# Editing a nanobody against ester cyclase

The target, ester cyclase: MSTSTNEAIYRRLIEEGFNQGNLAVCDEIVAAGALEHQRGGGGDGTEGAKNTIKYLRSVFADFHITIDELVAVGDKVWARQRGGGTNIGSFAGQPPTGKTAFIDVIDIARFENGKMVEHWGVADQLGMMQALGLMRSPAART

The starting nanobody, numbered sequentially along its chain: DVQLQESGGGLVQAGGSLRLSCAASGSISDFLGIGWWRQAPGKEREFVARIDDDGNIELADSVKGRFTISIDSAENTLALQMNRLKPEDTAVYYCFANLGKVYWGQGTQVTVSS

All structures and outcomes here are computed predictions, and none is a laboratory measurement.

## Round 1

How does the starting design, the first reference, respond to R50Y in CDR2?

Predicted affinity falls. The binder's Arg50 rests against target Gly89, whereas the Tyr50 variant cannot be placed on the target with confidence. A rigid aromatic ring may fit this spot less easily than a flexible chain. Arg50 stays.

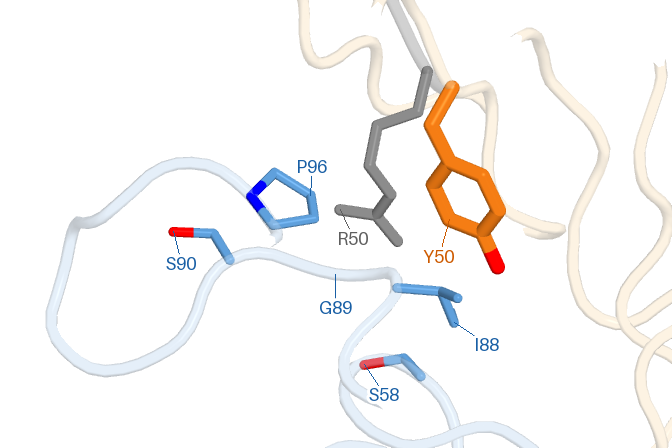
R50Y, with the old side chain in gray, the new one in orange, and target residues including Ile88 and Gly89 in blue. The close-ups each come from a single predicted structure, whose polar contacts are dashed; the discussion ignores those that don't recur across predictions.

## Round 2

What does K101F do in CDR3?

It brings a steep fall in predicted affinity and is dropped. The binder's Lys101 only grazes target Asp62, yet with Phe101 no reliable binding arrangement emerges. So light a contact does not explain the loss, though lysine's positive charge may attract the aspartate from a distance.

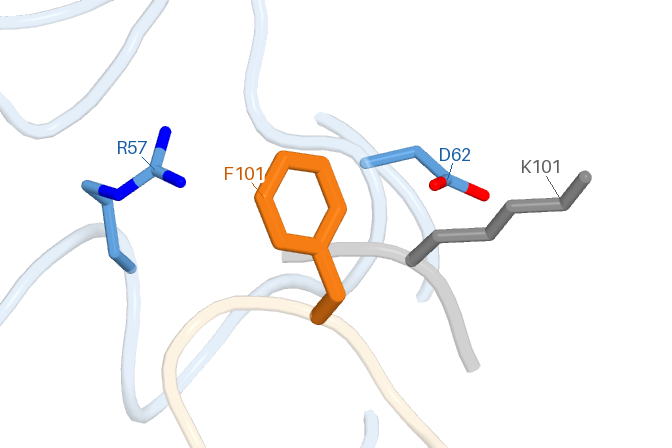
K101F, shown with target Arg57 and Asp62.

## Round 3

What follows from E58I in CDR2?

Predicted affinity falls sharply. The binder's Glu58 skims the target loop at Ser90, Gln94, Pro95 and Pro96, and with Ile58 the nanobody's placement becomes uncertain. The position may be partly exposed to water, which would suit a carboxylate better than a branched hydrocarbon. The reference keeps Glu58.

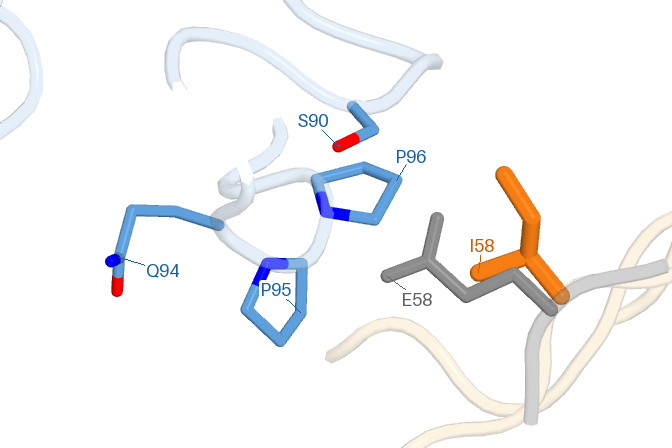
E58I beside target Ser90, Gln94, Pro95 and Pro96.

## Round 4

How does R50I in CDR2 compare with the reference?

Predicted affinity rises, and R50I enters the reference. Where the binder's Arg50 packs against target Gly89, Ile50 only brushes Ile88 and Gly89. Meanwhile the binder's framework residue Phe47 gains packing against target Pro95. A compact nonpolar side chain plausibly lets this largely nonpolar loop settle against the framework, so the benefit may lie beyond the edited residue.

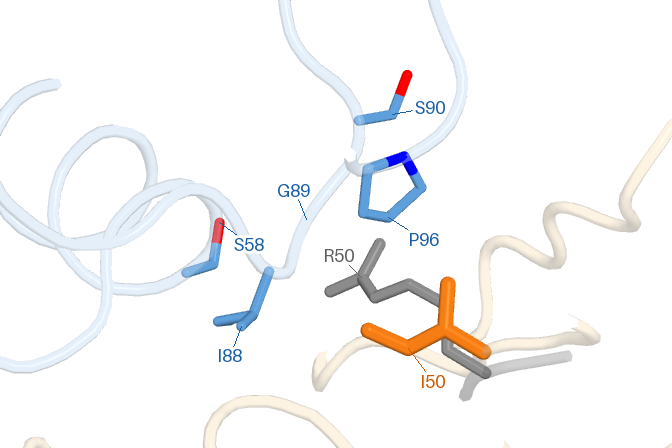
R50I with target Ser58, Ile88, Gly89, Ser90 and Pro96.

## Round 5

What happens when D54N removes a negative charge from CDR2?

Predicted affinity holds about level. The binder's Asp54 makes marginal contact with target Lys54, and Asn54 has no consistent partner. The opposite charges apparently contribute little, as is common for loose pairs surrounded by water. The edit is not carried forward.

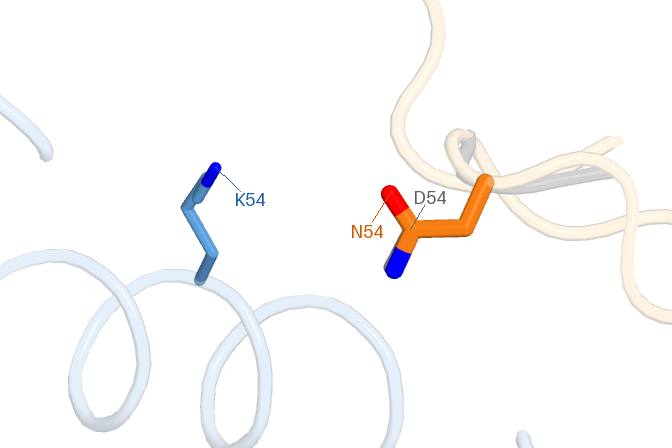
The binder's D54N edit and the target's Lys54.

## Round 6

What is the effect of V102L in CDR3?

The edit raises predicted affinity and joins R50I in the reference. The binder's Val102 and Leu102 both pack against target Ala61 and Ile88, so a change of partners does not account for the gain. Leucine is one carbon larger and reaches farther, and it may fill the space beside these nonpolar residues more snugly.

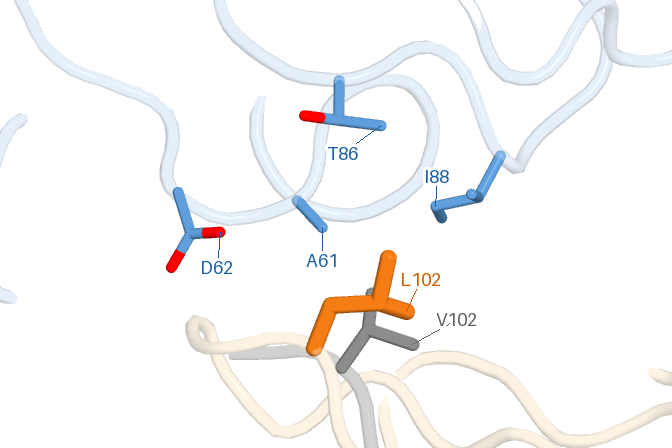
V102L among target Ala61, Asp62, Thr86 and Ile88.

## Round 7

How does the updated reference take K101Y in CDR3?

Its predicted affinity falls a long way, so Lys101 remains. That binder lysine lightly touches target Asp62, while the Tyr101 variant yields no trustworthy complex. Tyrosine fares like phenylalanine despite its hydroxyl. Both remove a charge and add a ring, and either change could be responsible.

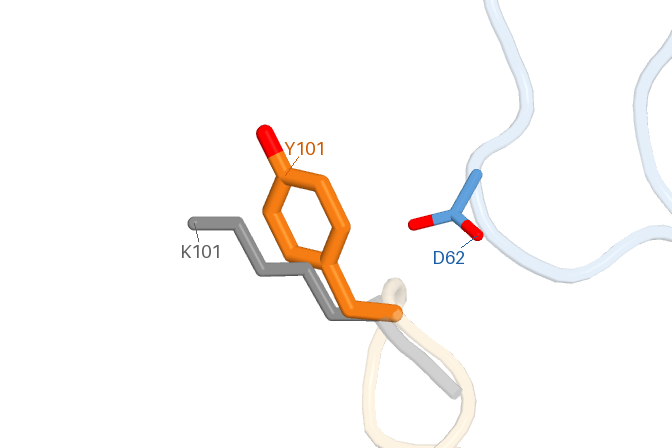
K101Y laid onto the earlier design's pose, with target Asp62.

## Round 8

What comes of N98K in CDR3?

A large fall in predicted affinity rules it out. The binder's Asn98 hydrogen-bonds to the backbone of target Arg57 and packs against Ala61 and Ile88. With Lys98, the binding mode is unresolved. Lysine can donate hydrogen bonds too, but it is probably too long to reproduce this one, and it would bring a charge near nonpolar side chains.

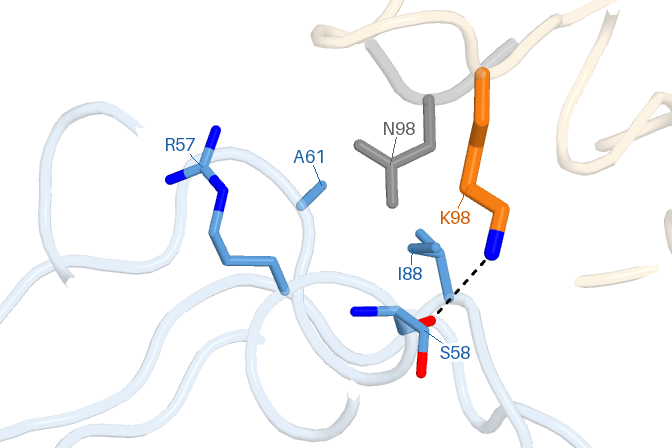
N98K with target Arg57, Ser58, Ala61 and Ile88.

## Round 9

How does N98V fare at the same position?

Predicted affinity again falls heavily, and the reference is unchanged. Valine is close to asparagine in size and might suit target Ala61 and Ile88, but its side chain cannot hydrogen-bond to the Arg57 backbone. The variant has no dependable modelled position, so blaming the missing bond is an inference.

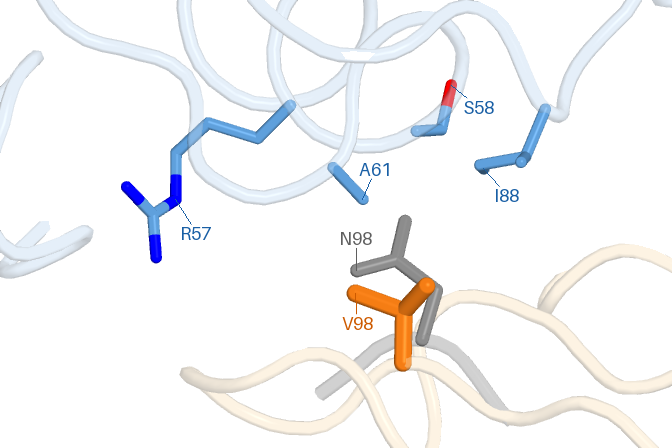
N98V laid onto the earlier design's pose, with target Arg57, Ser58, Ala61 and Ile88.

## Round 10

What does D53N change in CDR2?

Predicted affinity scarcely moves, and Asp53 is retained. This binder aspartate just reaches target Lys54, whereas Asn53 keeps no regular contact with the target. As at the neighboring position, the negative charge seems dispensable.

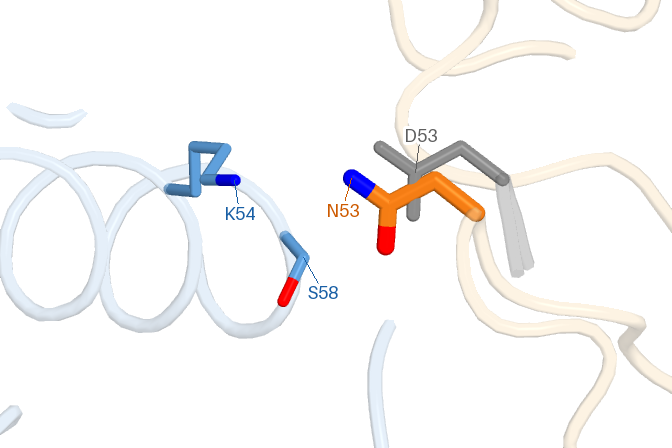
D53N, shown with target Lys54 and Ser58.

## Round 11

What results when I50V trims a carbon from CDR2?

Predicted affinity stays about the same. The binder's Ile50 grazes target Ile88 in the current reference, and Val50 grazes Ile88 and Pro96. Together with the arginine and tyrosine results, this suggests that being compact and nonpolar matters more here than exact length. The reference keeps Ile50.

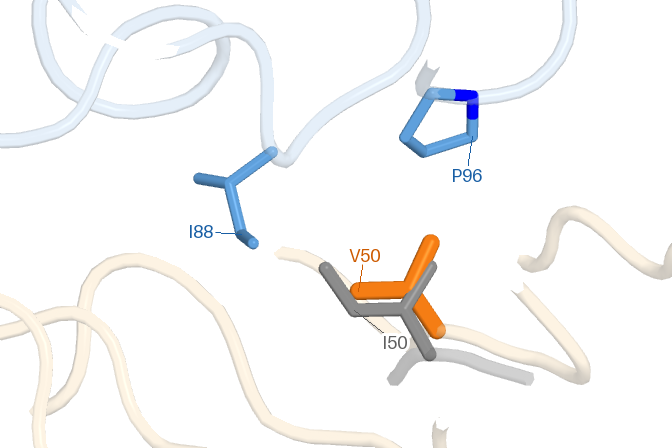
I50V near target Ile88 and Pro96.

## Round 12

Where does E58Y in CDR2 leave the design?

Predicted affinity falls, and the edit is set aside. In the reference, the binder's Glu58 now packs against target Pro95, while Tyr58 lies against Ser90 instead. Aromatic rings often stack well on proline, but this one is not modelled doing so. Its new contact apparently fails to make up for the lost acidic side chain.

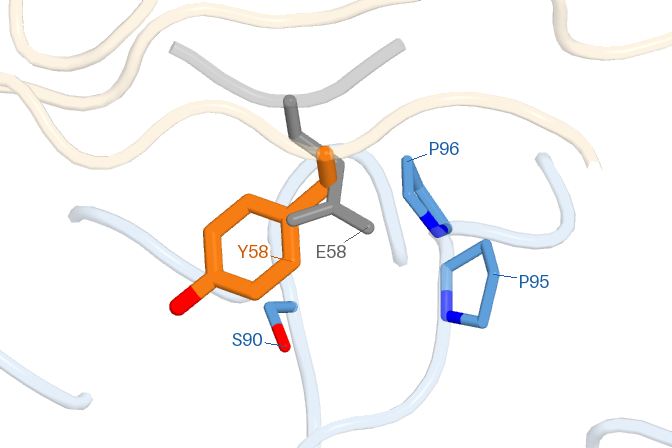
E58Y with target Ser90, Pro95 and Pro96.

## Round 13

What is the result of N98L in CDR3?

Predicted affinity falls far below that of the reference, and the Leu98 variant cannot be positioned reliably. Leucine resembles the binder's Asn98 in shape but lacks the amide that bonds to the backbone of target Arg57. Nonpolar bulk beside target Ala61 and Ile88 appears to be no substitute, and Asn98 stays.

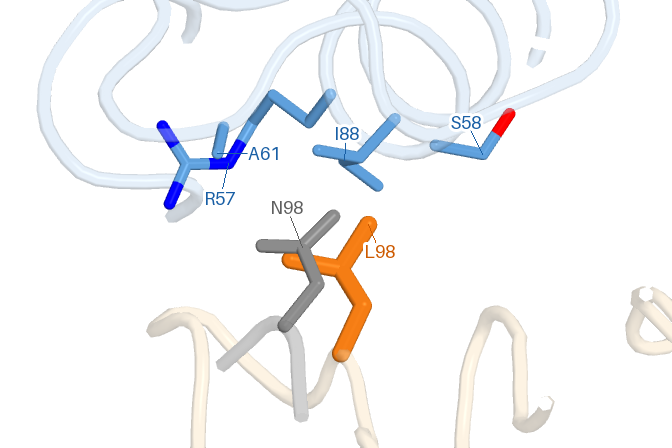
N98L alongside target Arg57, Ser58, Ala61 and Ile88.

## Round 14

What happens when E58R reverses a charge in CDR2?

There is a steep fall in predicted affinity, so Glu58 is kept. The binder's Arg58 preserves glutamate's packing against target Pro95, adds Gln94 and hydrogen-bonds to the backbone of Gly93. These richer contacts do not explain the result. A preference for negative charge would fit it, along with the losses for isoleucine and tyrosine.

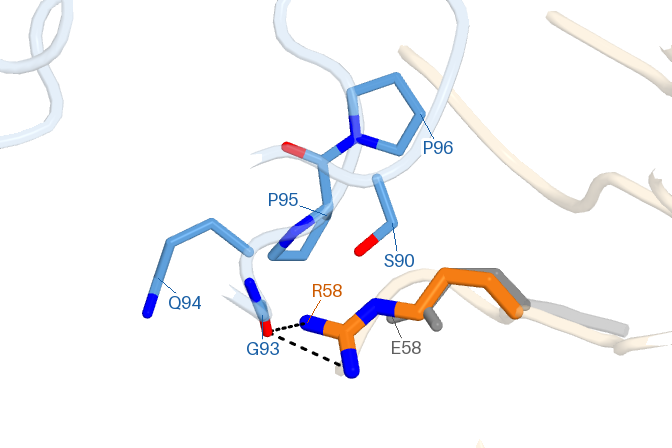
E58R with target Ser90, Gly93, Gln94, Pro95 and Pro96.

## Round 15

How does G100R in CDR3 affect the design?

Predicted affinity falls sharply, and the edit is discarded. The binder's Gly100 forms a backbone-to-backbone hydrogen bond with target Asp62. Arg100 loses that bond and merely skims target Gln20 and Arg57. Having no side chain, glycine probably permits a close approach or a backbone turn that arginine cannot match.

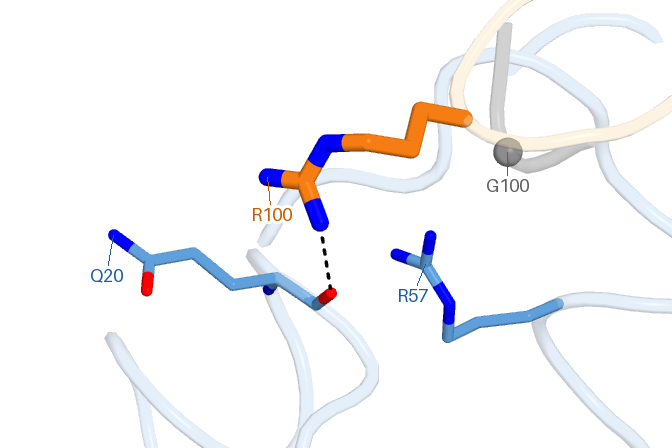
G100R, shown with target Gln20 and Arg57.

## Round 16

What does L32K do in CDR1?

It causes a large fall in predicted affinity. The binder's Leu32 sits against Arg57 and Ser58 on a target helix, whereas Lys32 hardly reaches them. Leucine can cover the hydrocarbon part of an arginine side chain, while lysine's positive charge is likely to be repelled. Leu32 remains in the reference.

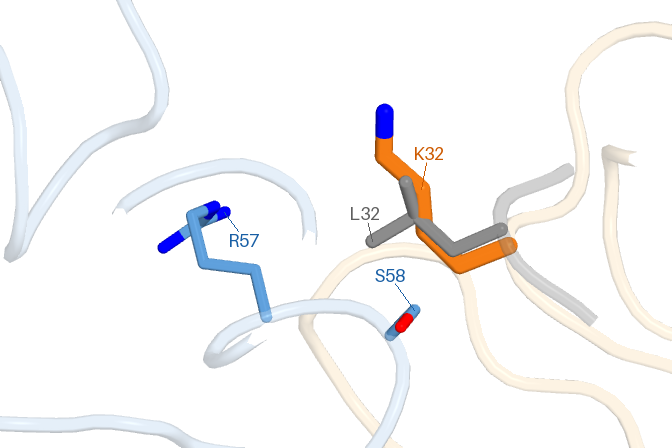
L32K beside target Arg57 and Ser58.

## Round 17

How does E58D in CDR2 compare with the reference?

Predicted affinity is essentially unchanged, and the edit is not adopted. The binder's Glu58 packs against target Pro95, while the shorter Asp58 only brushes Ser90, Gln94, Pro95 and Pro96. Looser packing costs little when the carboxylate is preserved, which supports the inference that charge matters more than reach here.

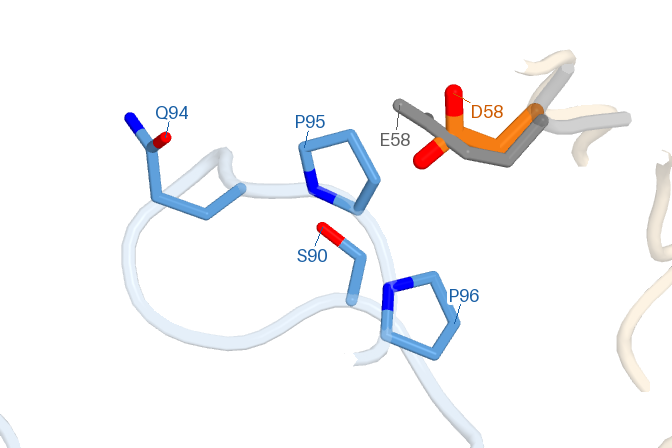
E58D with target Ser90, Gln94, Pro95 and Pro96.

## Round 18

What follows when D53G removes a side chain from CDR2?

Predicted affinity rises, and the variant becomes the reference. The binder's Asp53 grazes target Lys54, and Gly53 has no lasting target contact. Elsewhere, however, the binder's framework residues Trp37 and Trp104 both gain packing against target Ile88. Since Asn53 makes little difference, losing the charge is unlikely to be enough. Glycine's small size or flexibility may instead let the nanobody seat more closely.

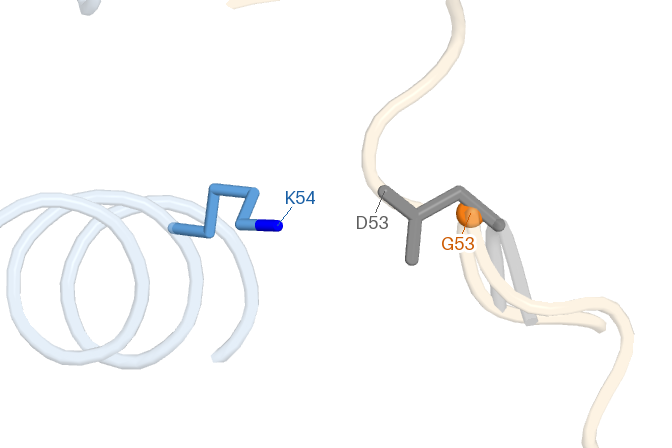
D53G, shown with target Lys54.

## The resulting design

The best design carries R50I, D53G and V102L. Its predicted affinity is far above that of the starting nanobody, and its interface is modelled with confidence.

Final sequence: DVQLQESGGGLVQAGGSLRLSCAASGSISDFLGIGWWRQAPGKEREFVAIIDGDGNIELADSVKGRFTISIDSAENTLALQMNRLKPEDTAVYYCFANLGKLYWGQGTQVTVSS

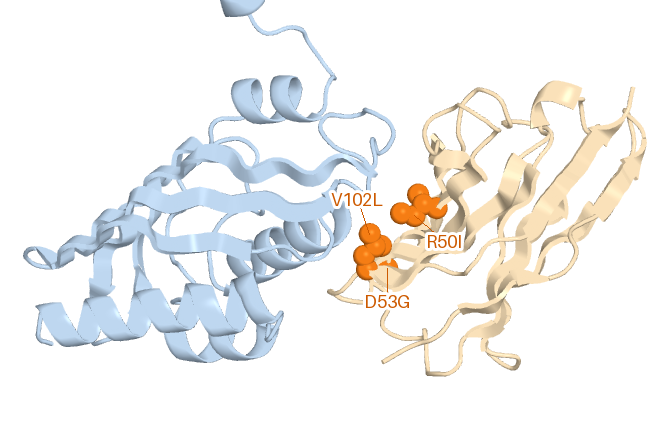
The whole final complex, with the target in pale blue, the binder in pale orange and the side chains that differ from the start as orange spheres.

## What this target wants from a binder

The predictions favor a nonpolar surface built around target Ile88, against which the binder's Trp37, Phe96, Asn98, Leu102 and Trp104 all pack. Leu102, preferred over valine, also meets target Ala61 and Thr86. Framework aromatics cover the adjoining stretch, with Phe47 on target Pro95 and Pro96, and Trp37 on target Pro96, Thr97 and Gly98. The binder's Leu32 supplies packing against the target helix at Arg57 and Ser58.

They also favor keeping CDR3's hydrogen bonds to the target backbone, from Asn98 to Arg57 and from Gly100 to Asp62. Among the binder's more lightly engaged positions, the preferred residues are isoleucine or valine at 50, glycine at 53, an acid at 58 and lysine at 101. Position 54 accepts either aspartate or asparagine.

The binder edits to avoid, by these predictions, are lysine at 32, a return to arginine or a move to tyrosine at 50, loss of the acid at 58, aromatic rings at 101, and replacement of Asn98 or Gly100.